The target is a flavodoxin-like domain-containing protein from Candidatus Aenigmatarchaeota archaeon.

Target sequence: MKIIMAFSSGDNSAEAIIDLLLSRSKKKFYNVKLSDVSKVKSFDIFELASLKVPDVVTEKLENRVSEMIRKGKKHLIISGQLSIITKYGYVPLINIEGCKNLNPWMIIFFDIIGSDSRGDQQSMDRQYALLLSTITESFLKTIKVDIKNINKSIKELSNIIKEMV

Starting binder: MRRTFRRFARQLRRLYDQIEEAAGGRRSRRIRERLEIIESLLDFIRRVLARPNPGVERFAIRIVRETIKALRRFLRRLRRGGVRDDDDN

Predicted complex (target, then binder):
């Protein structure tokens, strides 16, 4: 069983990109979206102020993945934004320990053309994805995405996934 | 805060040299990746120092610290001969 993590910075573009990939391919993967896992909109002031969001989201993600494995799903792509910016600062959605437990085979970082690639959130997300890949010893791929020419990015993704399955 | 990041930069430069020395001239995929990680972190530290942002600094420190820890574990494995050369292109 192989897990891929696919991240975007600043929004949920990664979820949409993976949906598009899977809609155009013979299915071997399931899209596990961080927005679905973290749908609990009521992170209270205590959770935000104490920076407990990563632990809460990570626990829900691990539970969801375990459920899917129990149901016989074998190849999962976890997708979503890697972090949120709050009034309390930069807050990742996945903690280090959970990423180790999920043991991804590959981490993909989408570098979307026209986004603020030098903004603080994107700079932090890029380095955090690098840290996660280092600790898990996963492959790291950075994919440049031009929204106006999305088919090129989908072809690149399709080739990467074929080589792994 | 500047002192912490400057200390990290010194540690990373030393780690770069130590990994090169322990590798003995090898440049397998795993060794190349670790040297590139150090270069990326040094560039990241320069950006953080050039444009301080309190909203990201605490987690930036954690990213750098945890990456240094992972690099030190890699160096220990490399010195014991536990890092295999990979075929990569």
């Amino acid at each position: 069983m192989k897990i891929i993590m696919a991240f975007s910075s600043g929004d949920n573009s990664a979820e949409a990109i993976i949906d598009l990939l899977l809609s155009r391919s013979k299915k071997k993967f399931y899209n596990v979206k961080l927005s679905d896992v973290s749908k609990v909109k009521s992170f209270d002031i205590f959770e935000l102020a104490s920076l407990k969001v990563p632990d809460v989201v990570t626990e829900k993600l691990e539970n969801r993945v375990s459920e899917m494995i129990r149901k016989g799903k074998k190849h999962l792509i976890i997708s979503g934004q890697l972090s949120i910016i709050t009034k309390y600062g930069y807050v990742p959605l996945i903690n280090i320990e959970g990423c180790k437990n999920l043991n991804p085979w590959m981490i993909i970082f989408f570098d979307i053309i026209g986004s603020d690639s030098r903004g603080d959130q994107q700079s932090m997300d890029r380095q955090y994805a690098l840290l996660l890949s280092t600790i898990t010893e996963s492959f790291l791929k950075t994919i440049k995405v031009d929204i106006k020419n999305i088919n090129k990015s989908i072809k690149e993704l399709s080739n990467i996934i074929k080589e792994m399955v | 805060m500047r002192r912490t990041f400057r200390r990290f930069a010194r540690q990373l430069r030393r780690l770069y040299d130590q990994i090169e020395e322990a590798a003995g001239g090898r440049r397998s995929r795993r060794i190349r990746e670790r040297l590139e990680i150090i270069e990326s972190l040094l560039d990241f530290i320069r950006r953080v120092l050039a444009r301080p942002n309190p909203g990201v600094e605490r987690f930036a420190i954690r990213i750098v610290r945890e990456t240094i820890k992972a690099l030190r574990r890699f160096l220990r494995r490399l010195r014991r001969g536990g890092v295999r050369d990979d075929d990569d292109n």

All structures and binding effects described here were predicted by computer, and none was measured.

## Variant 1: G55H

The binder's G55, in helix 3, made a backbone-to-backbone hydrogen bond with the target's Y90. Against the running best, still the starting design, G55H was predicted to bind worse and was dropped. The histidine only brushed target K87, G89 and Y90, and the backbone bond disappeared, although binder R30 gained a hydrogen bond to the backbone of target E137. Having no side chain, glycine probably let the two backbones approach closely.

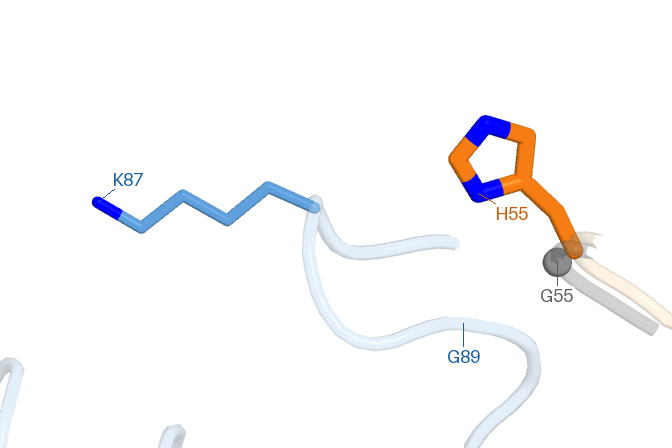
G55H beside target K87 and G89, with the old side chain in gray, the new one in orange and target residues in blue. Each close-up shows one of several predicted models, with close polar atoms joined by dashes; the text follows the consensus of the predictions, so the two can differ.

## Variant 2: E33K/V64I

Neither E33 in the binder's helix 2 nor V64 in helix 3 had a steady contact with the target. In the E33K/V64I variant, predicted recognition was far poorer, and both swaps were set aside. The complex could not be modelled reliably, so contacts offer no explanation, and neither swap can be blamed individually.

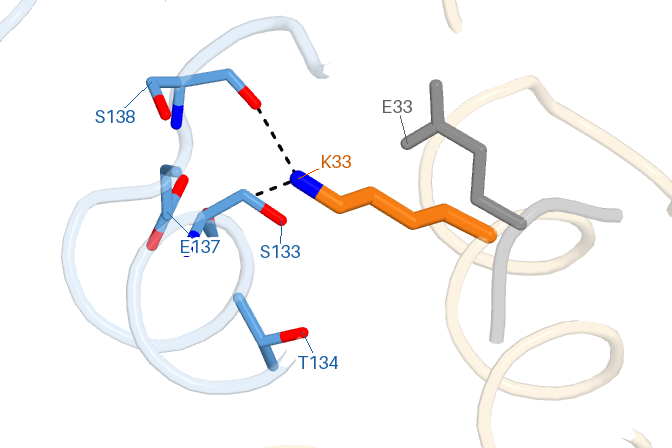
E33K with target S133, T134, E137 and S138.

## Variant 3: I37E/E66A/R73E

The binder's I37 grazed target L130 and T134, its E66 rested against target I96 and L131, and its R73 grazed target I135. The set I37E/E66A/R73E underperformed the running best by a wide predicted margin and was discarded. No trustworthy arrangement of the two chains emerged. Placing a charge beside a leucine and shortening a contacting side chain could each have been costly.

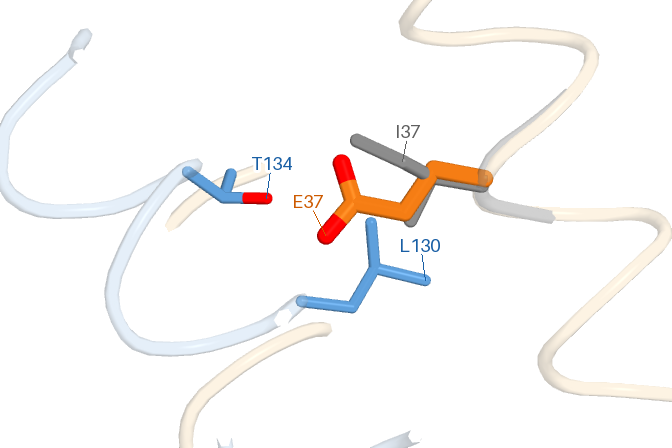
I37E near target L130 and T134, with the variant superimposed on the earlier design's pose.

## Variant 4: L41I/V56K

The binder's L41 made slight contact with target Q127, while its V56 lay against target M124. Introducing L41I/V56K gave far looser predicted binding, and the running best stood. The binder's placement was uncertain. Lysine may have been a poor neighbor for the nonpolar methionine, but the branched isoleucine at 41 could also have contributed.

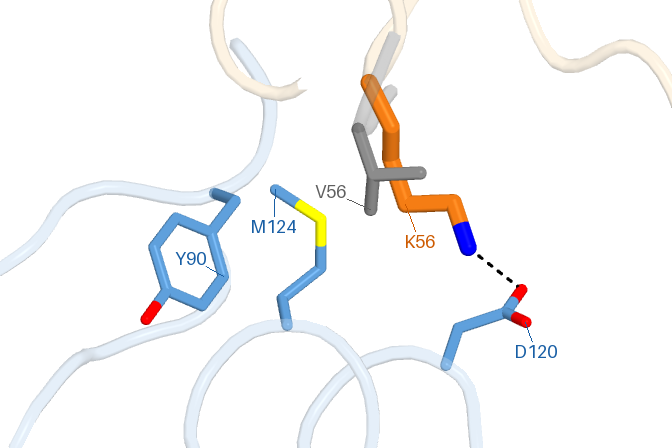
V56K with target Y90, D120 and M124.

## Variant 5: L41M/E66A/R73A

Here the binder was altered at L41, at the edge of target Q127, at E66, against target I96 and L131, and at R73, just reaching target I135. Its modelled grip was greatly loosened, and nothing was kept. M41 settled against target Q127, but A66 retained only L131, and A73 had no steady partner. Variant 3 had also changed 66 and 73, which suggests that length at 66, arginine at 73, or both were useful.

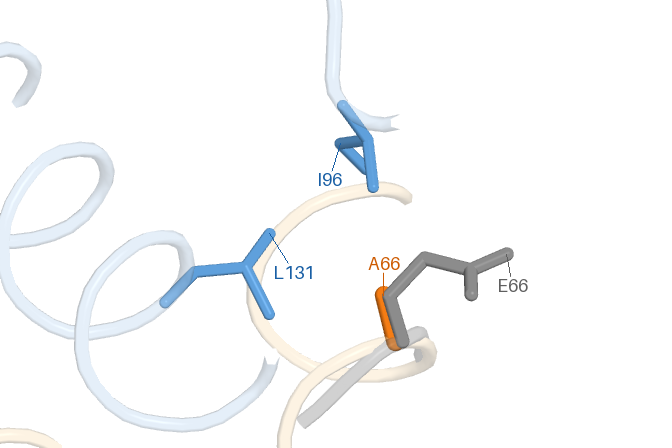
E66A with target I96 and L131.

## Variant 6: E33K/V56M

The binder's E33 had no steady partner, and its V56 contacted only target M124. Compared with the running best, E33K/V56M was predicted to bind better, and both swaps were carried forward.

K33 hydrogen-bonded to target S133 and the backbone of S138, while M56 spread across target I85, Y90, D120 and M124. Lysine can donate hydrogen bonds where glutamate normally cannot, and flexible methionine reaches farther than valine, so either could have helped. Because E33K was tolerated here, V64I became the likelier culprit in variant 2.

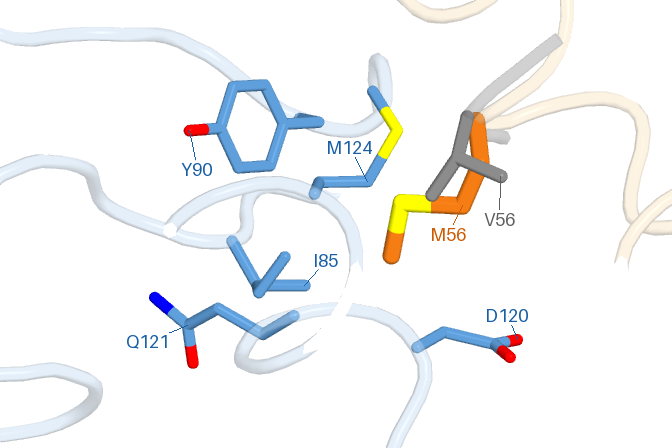
V56M among target I85, Y90, D120, Q121 and M124.

## Variant 7: R77Y

The binder's R77, in helix 3, formed a salt bridge with target E137. In the R77Y variant, computed recognition was poorer, so arginine stayed. The tyrosine found no steady contact. Binder R34 picked up a salt bridge with the same glutamate, but this apparently did not make up for losing the positive charge at 77.

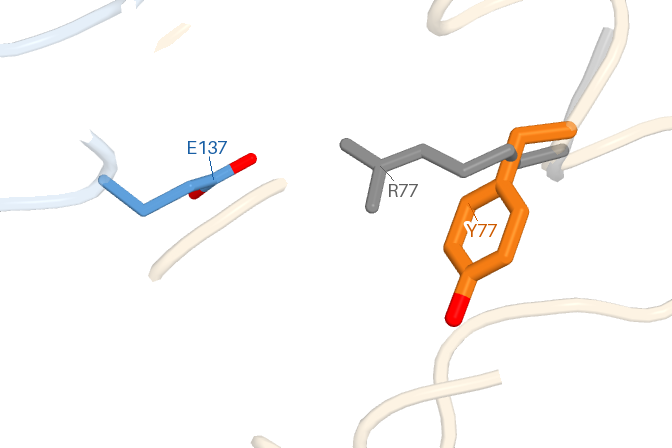
R77Y with target E137.

## Variant 8: K33A/R51V/I63V

In the running best, K33 hydrogen-bonded to target S133 and S138, loop residue R51 formed a salt bridge with target D120, and I63 nestled against target M124, Q127 and Y128. The set K33A/R51V/I63V fell far behind in the predictions and was rejected. It yielded no dependable model of the complex. The swaps removed two polar groups and trimmed a central nonpolar side chain, so the cost may have been shared.

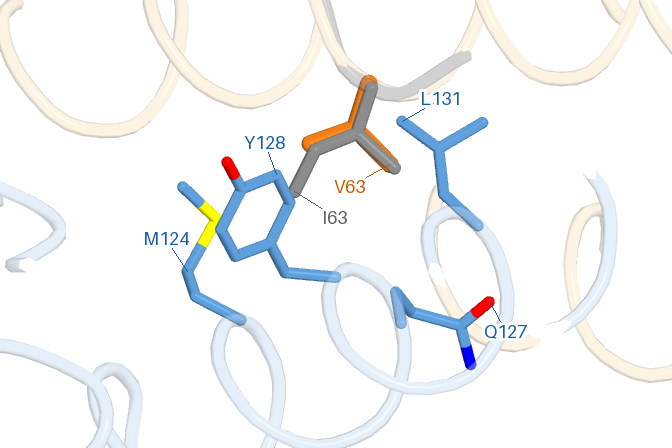
I63V near target M124, Q127, Y128 and L131, with the variant overlaid on the earlier design's pose.

## Variant 9: R47Y/A60F/N89E

The binder's R47 skimmed target S123 and Q127, and its A60 sat against target M124. Its last residue, N89, now lay against target E137 and F139 and hydrogen-bonded to the E137 backbone. With R47Y/A60F/N89E, the expected binding was much looser, and the swaps were dropped. The chains could not be positioned with confidence. Phenylalanine may have crowded a space suited to alanine, or the new glutamate may have repelled target E137.

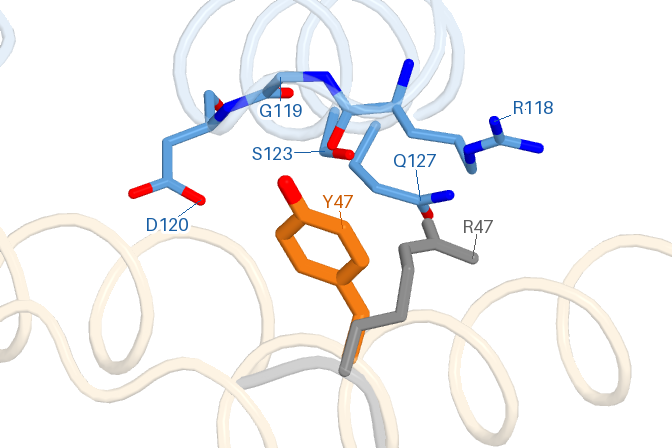
R47Y near target R118, D120, S123 and Q127, with the variant superimposed on the earlier design's pose.

## Variant 10: A70Y/N89W

These swaps replaced the binder's A70, which lightly contacted target T134, and N89, which met target E137 and F139. The predicted grip was greatly loosened, and neither was kept.

Y70 leaned on target T134, and binder L41 and I63 gained contacts with target Q127 and L131, respectively. However, W89 retained only target F139, and binder K33 lost its bond to the target's S138 backbone. The bulky rings may have shifted the fit, trading hydrogen bonds for less useful packing.

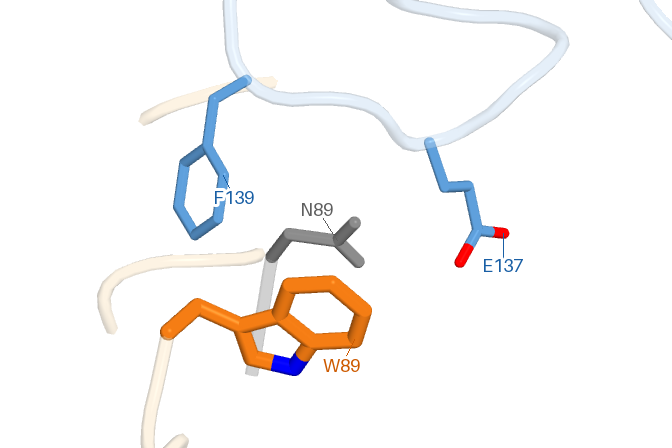
N89W with target E137 and F139, the old binder overlaid on the new pose.

## Variant 11: L41K/N89D

The binder's L41 was only marginally in contact with target Q127, while its N89 engaged target E137 and F139. Against the running best, L41K/N89D was computed to be far worse and was discarded. K41 gained a hydrogen bond to target Q127, but D89 had no steady contact, perhaps because target E137 repelled it. All three variants that replaced N89 fared badly, though each included other swaps.

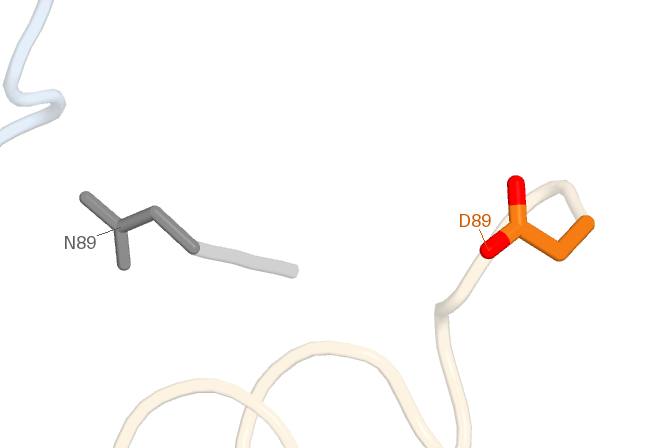
N89D, with the old binder overlaid on the new pose and no target residue near enough to draw.

## Variant 12: I37V

The binder's I37, in helix 2, now rested against target L130 and T134. In the I37V variant, predicted recognition was better, and it became the running best. Valine kept the L130 contact and gave up T134, so the contacts alone do not explain the gain. Removing one carbon may have eased a tight fit while keeping the site nonpolar, unlike the glutamate in variant 3.

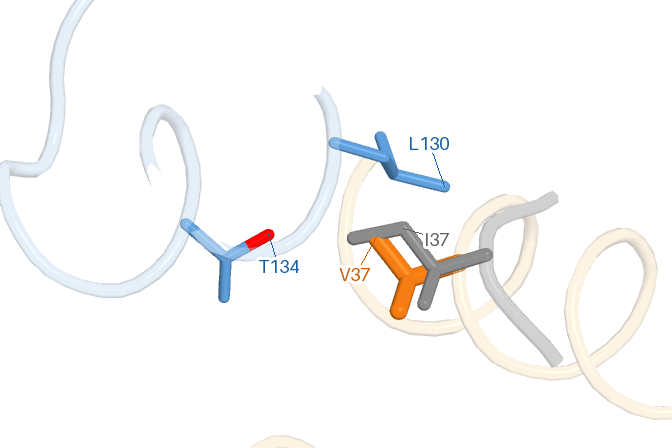
I37V with target L130 and T134.

## Variant 13: F59I

The binder's F59, in helix 3, lay against target Y90, P92, M124 and Y128. F59I substantially underperformed the running best in the predictions, so phenylalanine stayed. Isoleucine reached only target Y90 and M124, and the backbone bond between binder G55 and target Y90 was lost too. Being hydrophobic was apparently insufficient here. A broad aromatic ring probably suited the proline and tyrosines and helped hold the nearby backbone in place.

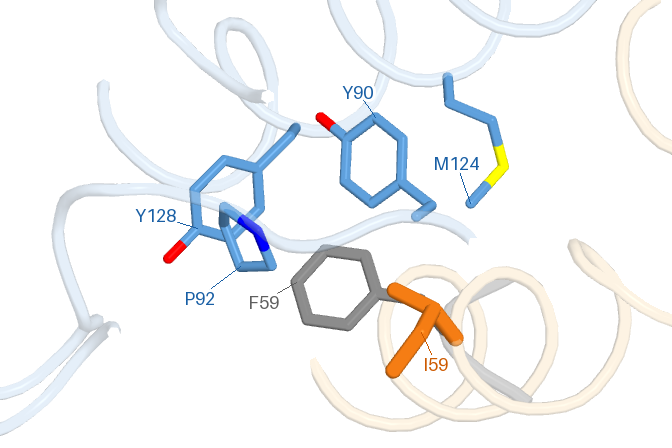
F59I with target Y90, P92, M124 and Y128.

## Variant 14: N53R/G55F

The binder's loop residue N53 hydrogen-bonded to target D120, and its G55 made the backbone bond with target Y90. Introducing N53R/G55F loosened predicted binding, and the pair was dropped. R53 lay against target D120 and formed a salt bridge with it, while F55 contacted target G89 but lost the bond to Y90. That loss echoed G55H and makes the side chain at 55 the likelier cause, although N53R was never tried alone.

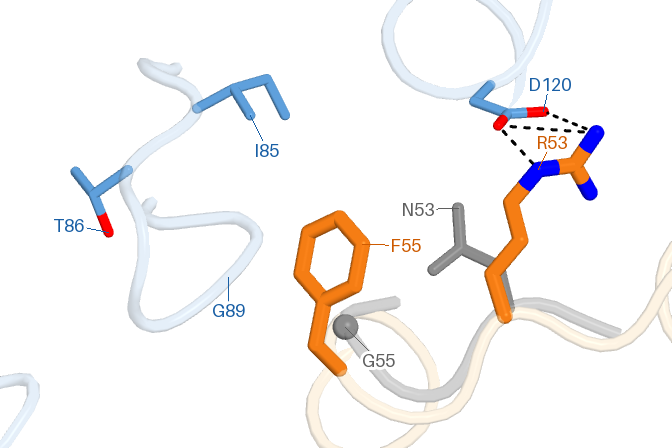
N53R/G55F with target I85, T86, G89 and D120.

## Variant 15: R29L

The binder was altered at R29, a helix 2 residue that lay against target F139. Its modelled grip stayed about the same, and the running best was retained. Leucine made no steady contact, which suggests that the arginine's contact with F139 had contributed little.

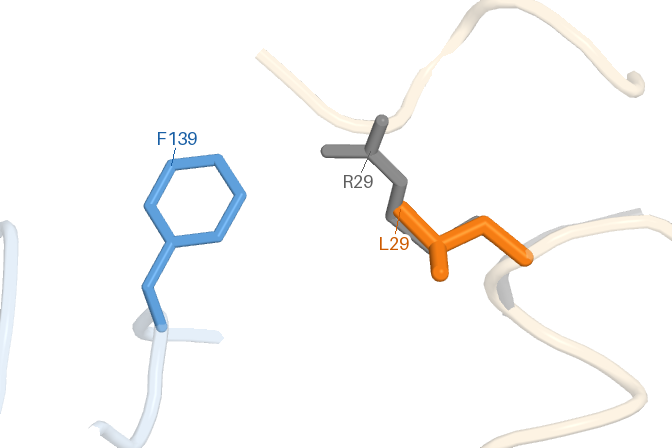
R29L with target F139.

## Variant 16: L41T/F59W/E66M

The binder's L41 grazed target Q127, its F59 contacted target Y90, P92, M124 and Y128, and its E66 rested against target I96 and L131. Compared with the running best, L41T/F59W/E66M was predicted to bind better, and all three swaps were kept.

T41 hydrogen-bonded to target Q127, W59 lay against Y90 and P92, and M66 kept I96 and L131. Methionine plausibly suited that nonpolar pair better than a charged glutamate, and tryptophan preserved an aromatic face. K41 had also bonded to Q127, so that bond alone did not guarantee improvement, and no single swap can take the credit.

There were apparent costs. Binder K33, M56 and I63 lost their contacts with target S138, I85 and M124, respectively, and binder R73 came near the like-charged target K100.

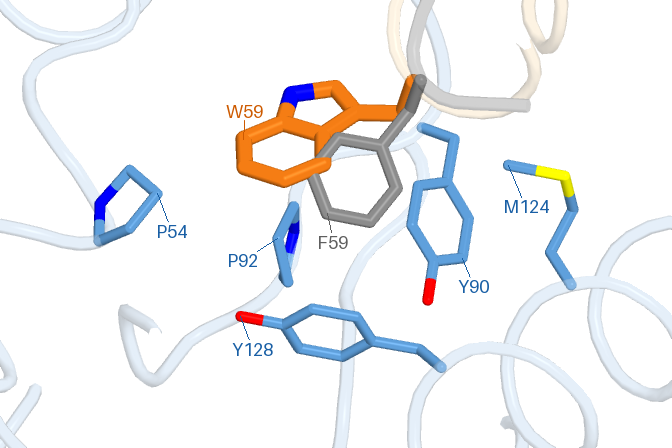
F59W with target P54, Y90, P92, M124 and Y128.

## The best design and what the target wants

The best design overall was variant 16, carrying E33K/I37V/L41T/V56M/F59W/E66M. It was predicted to bind far better than the starting design, with a confidently modelled interface.

Final binder: MRRTFRRFARQLRRLYDQIEEAAGGRRSRRIRKRLEVIESTLDFIRRVLARPNPGMERWAIRIVRMTIKALRRFLRRLRRGGVRDDDDN

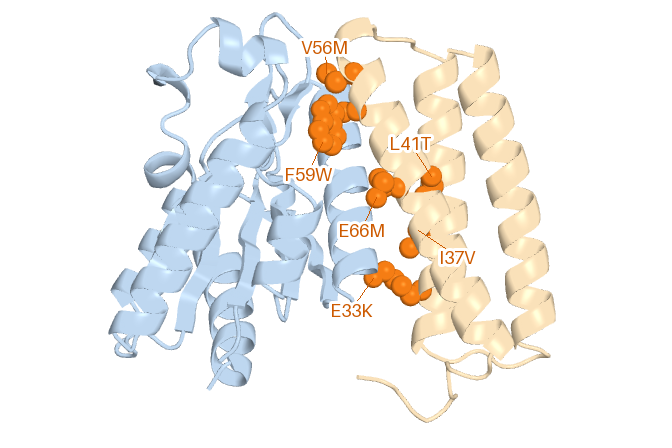
The whole final complex, with the target in pale blue, the binder in pale orange and side chains that differ from the start as orange spheres.

The predictions favor a largely nonpolar core built on binder helix 3. It has an aromatic ring at 59 against target Y90 and P92, and glycine at 55 for the backbone bond to Y90. Methionine at 56 joins binder F44 and A60 around target M124, isoleucine at 63 meets Q127 and Y128, and methionine at 66 covers I96 and L131. On helix 2, valine is preferred to isoleucine at 37, beside target L130.

Around this core, the favored design matches polar partners. Binder S40 and T41 bond to target Q127, K33 to S133, R47 to S123, and R51 and N53 to D120. Binder R30, R34 and R77 form salt bridges with target E137.

Single swaps argue most directly against histidine at 55, isoleucine at 59 and tyrosine at 77, whereas leucine at 29 made little difference. Combined swaps give weaker grounds for avoiding lysine at 56, alanine at 66, bulk at 60 or 70, and replacement of N89, although that residue was not among the final design's contacts.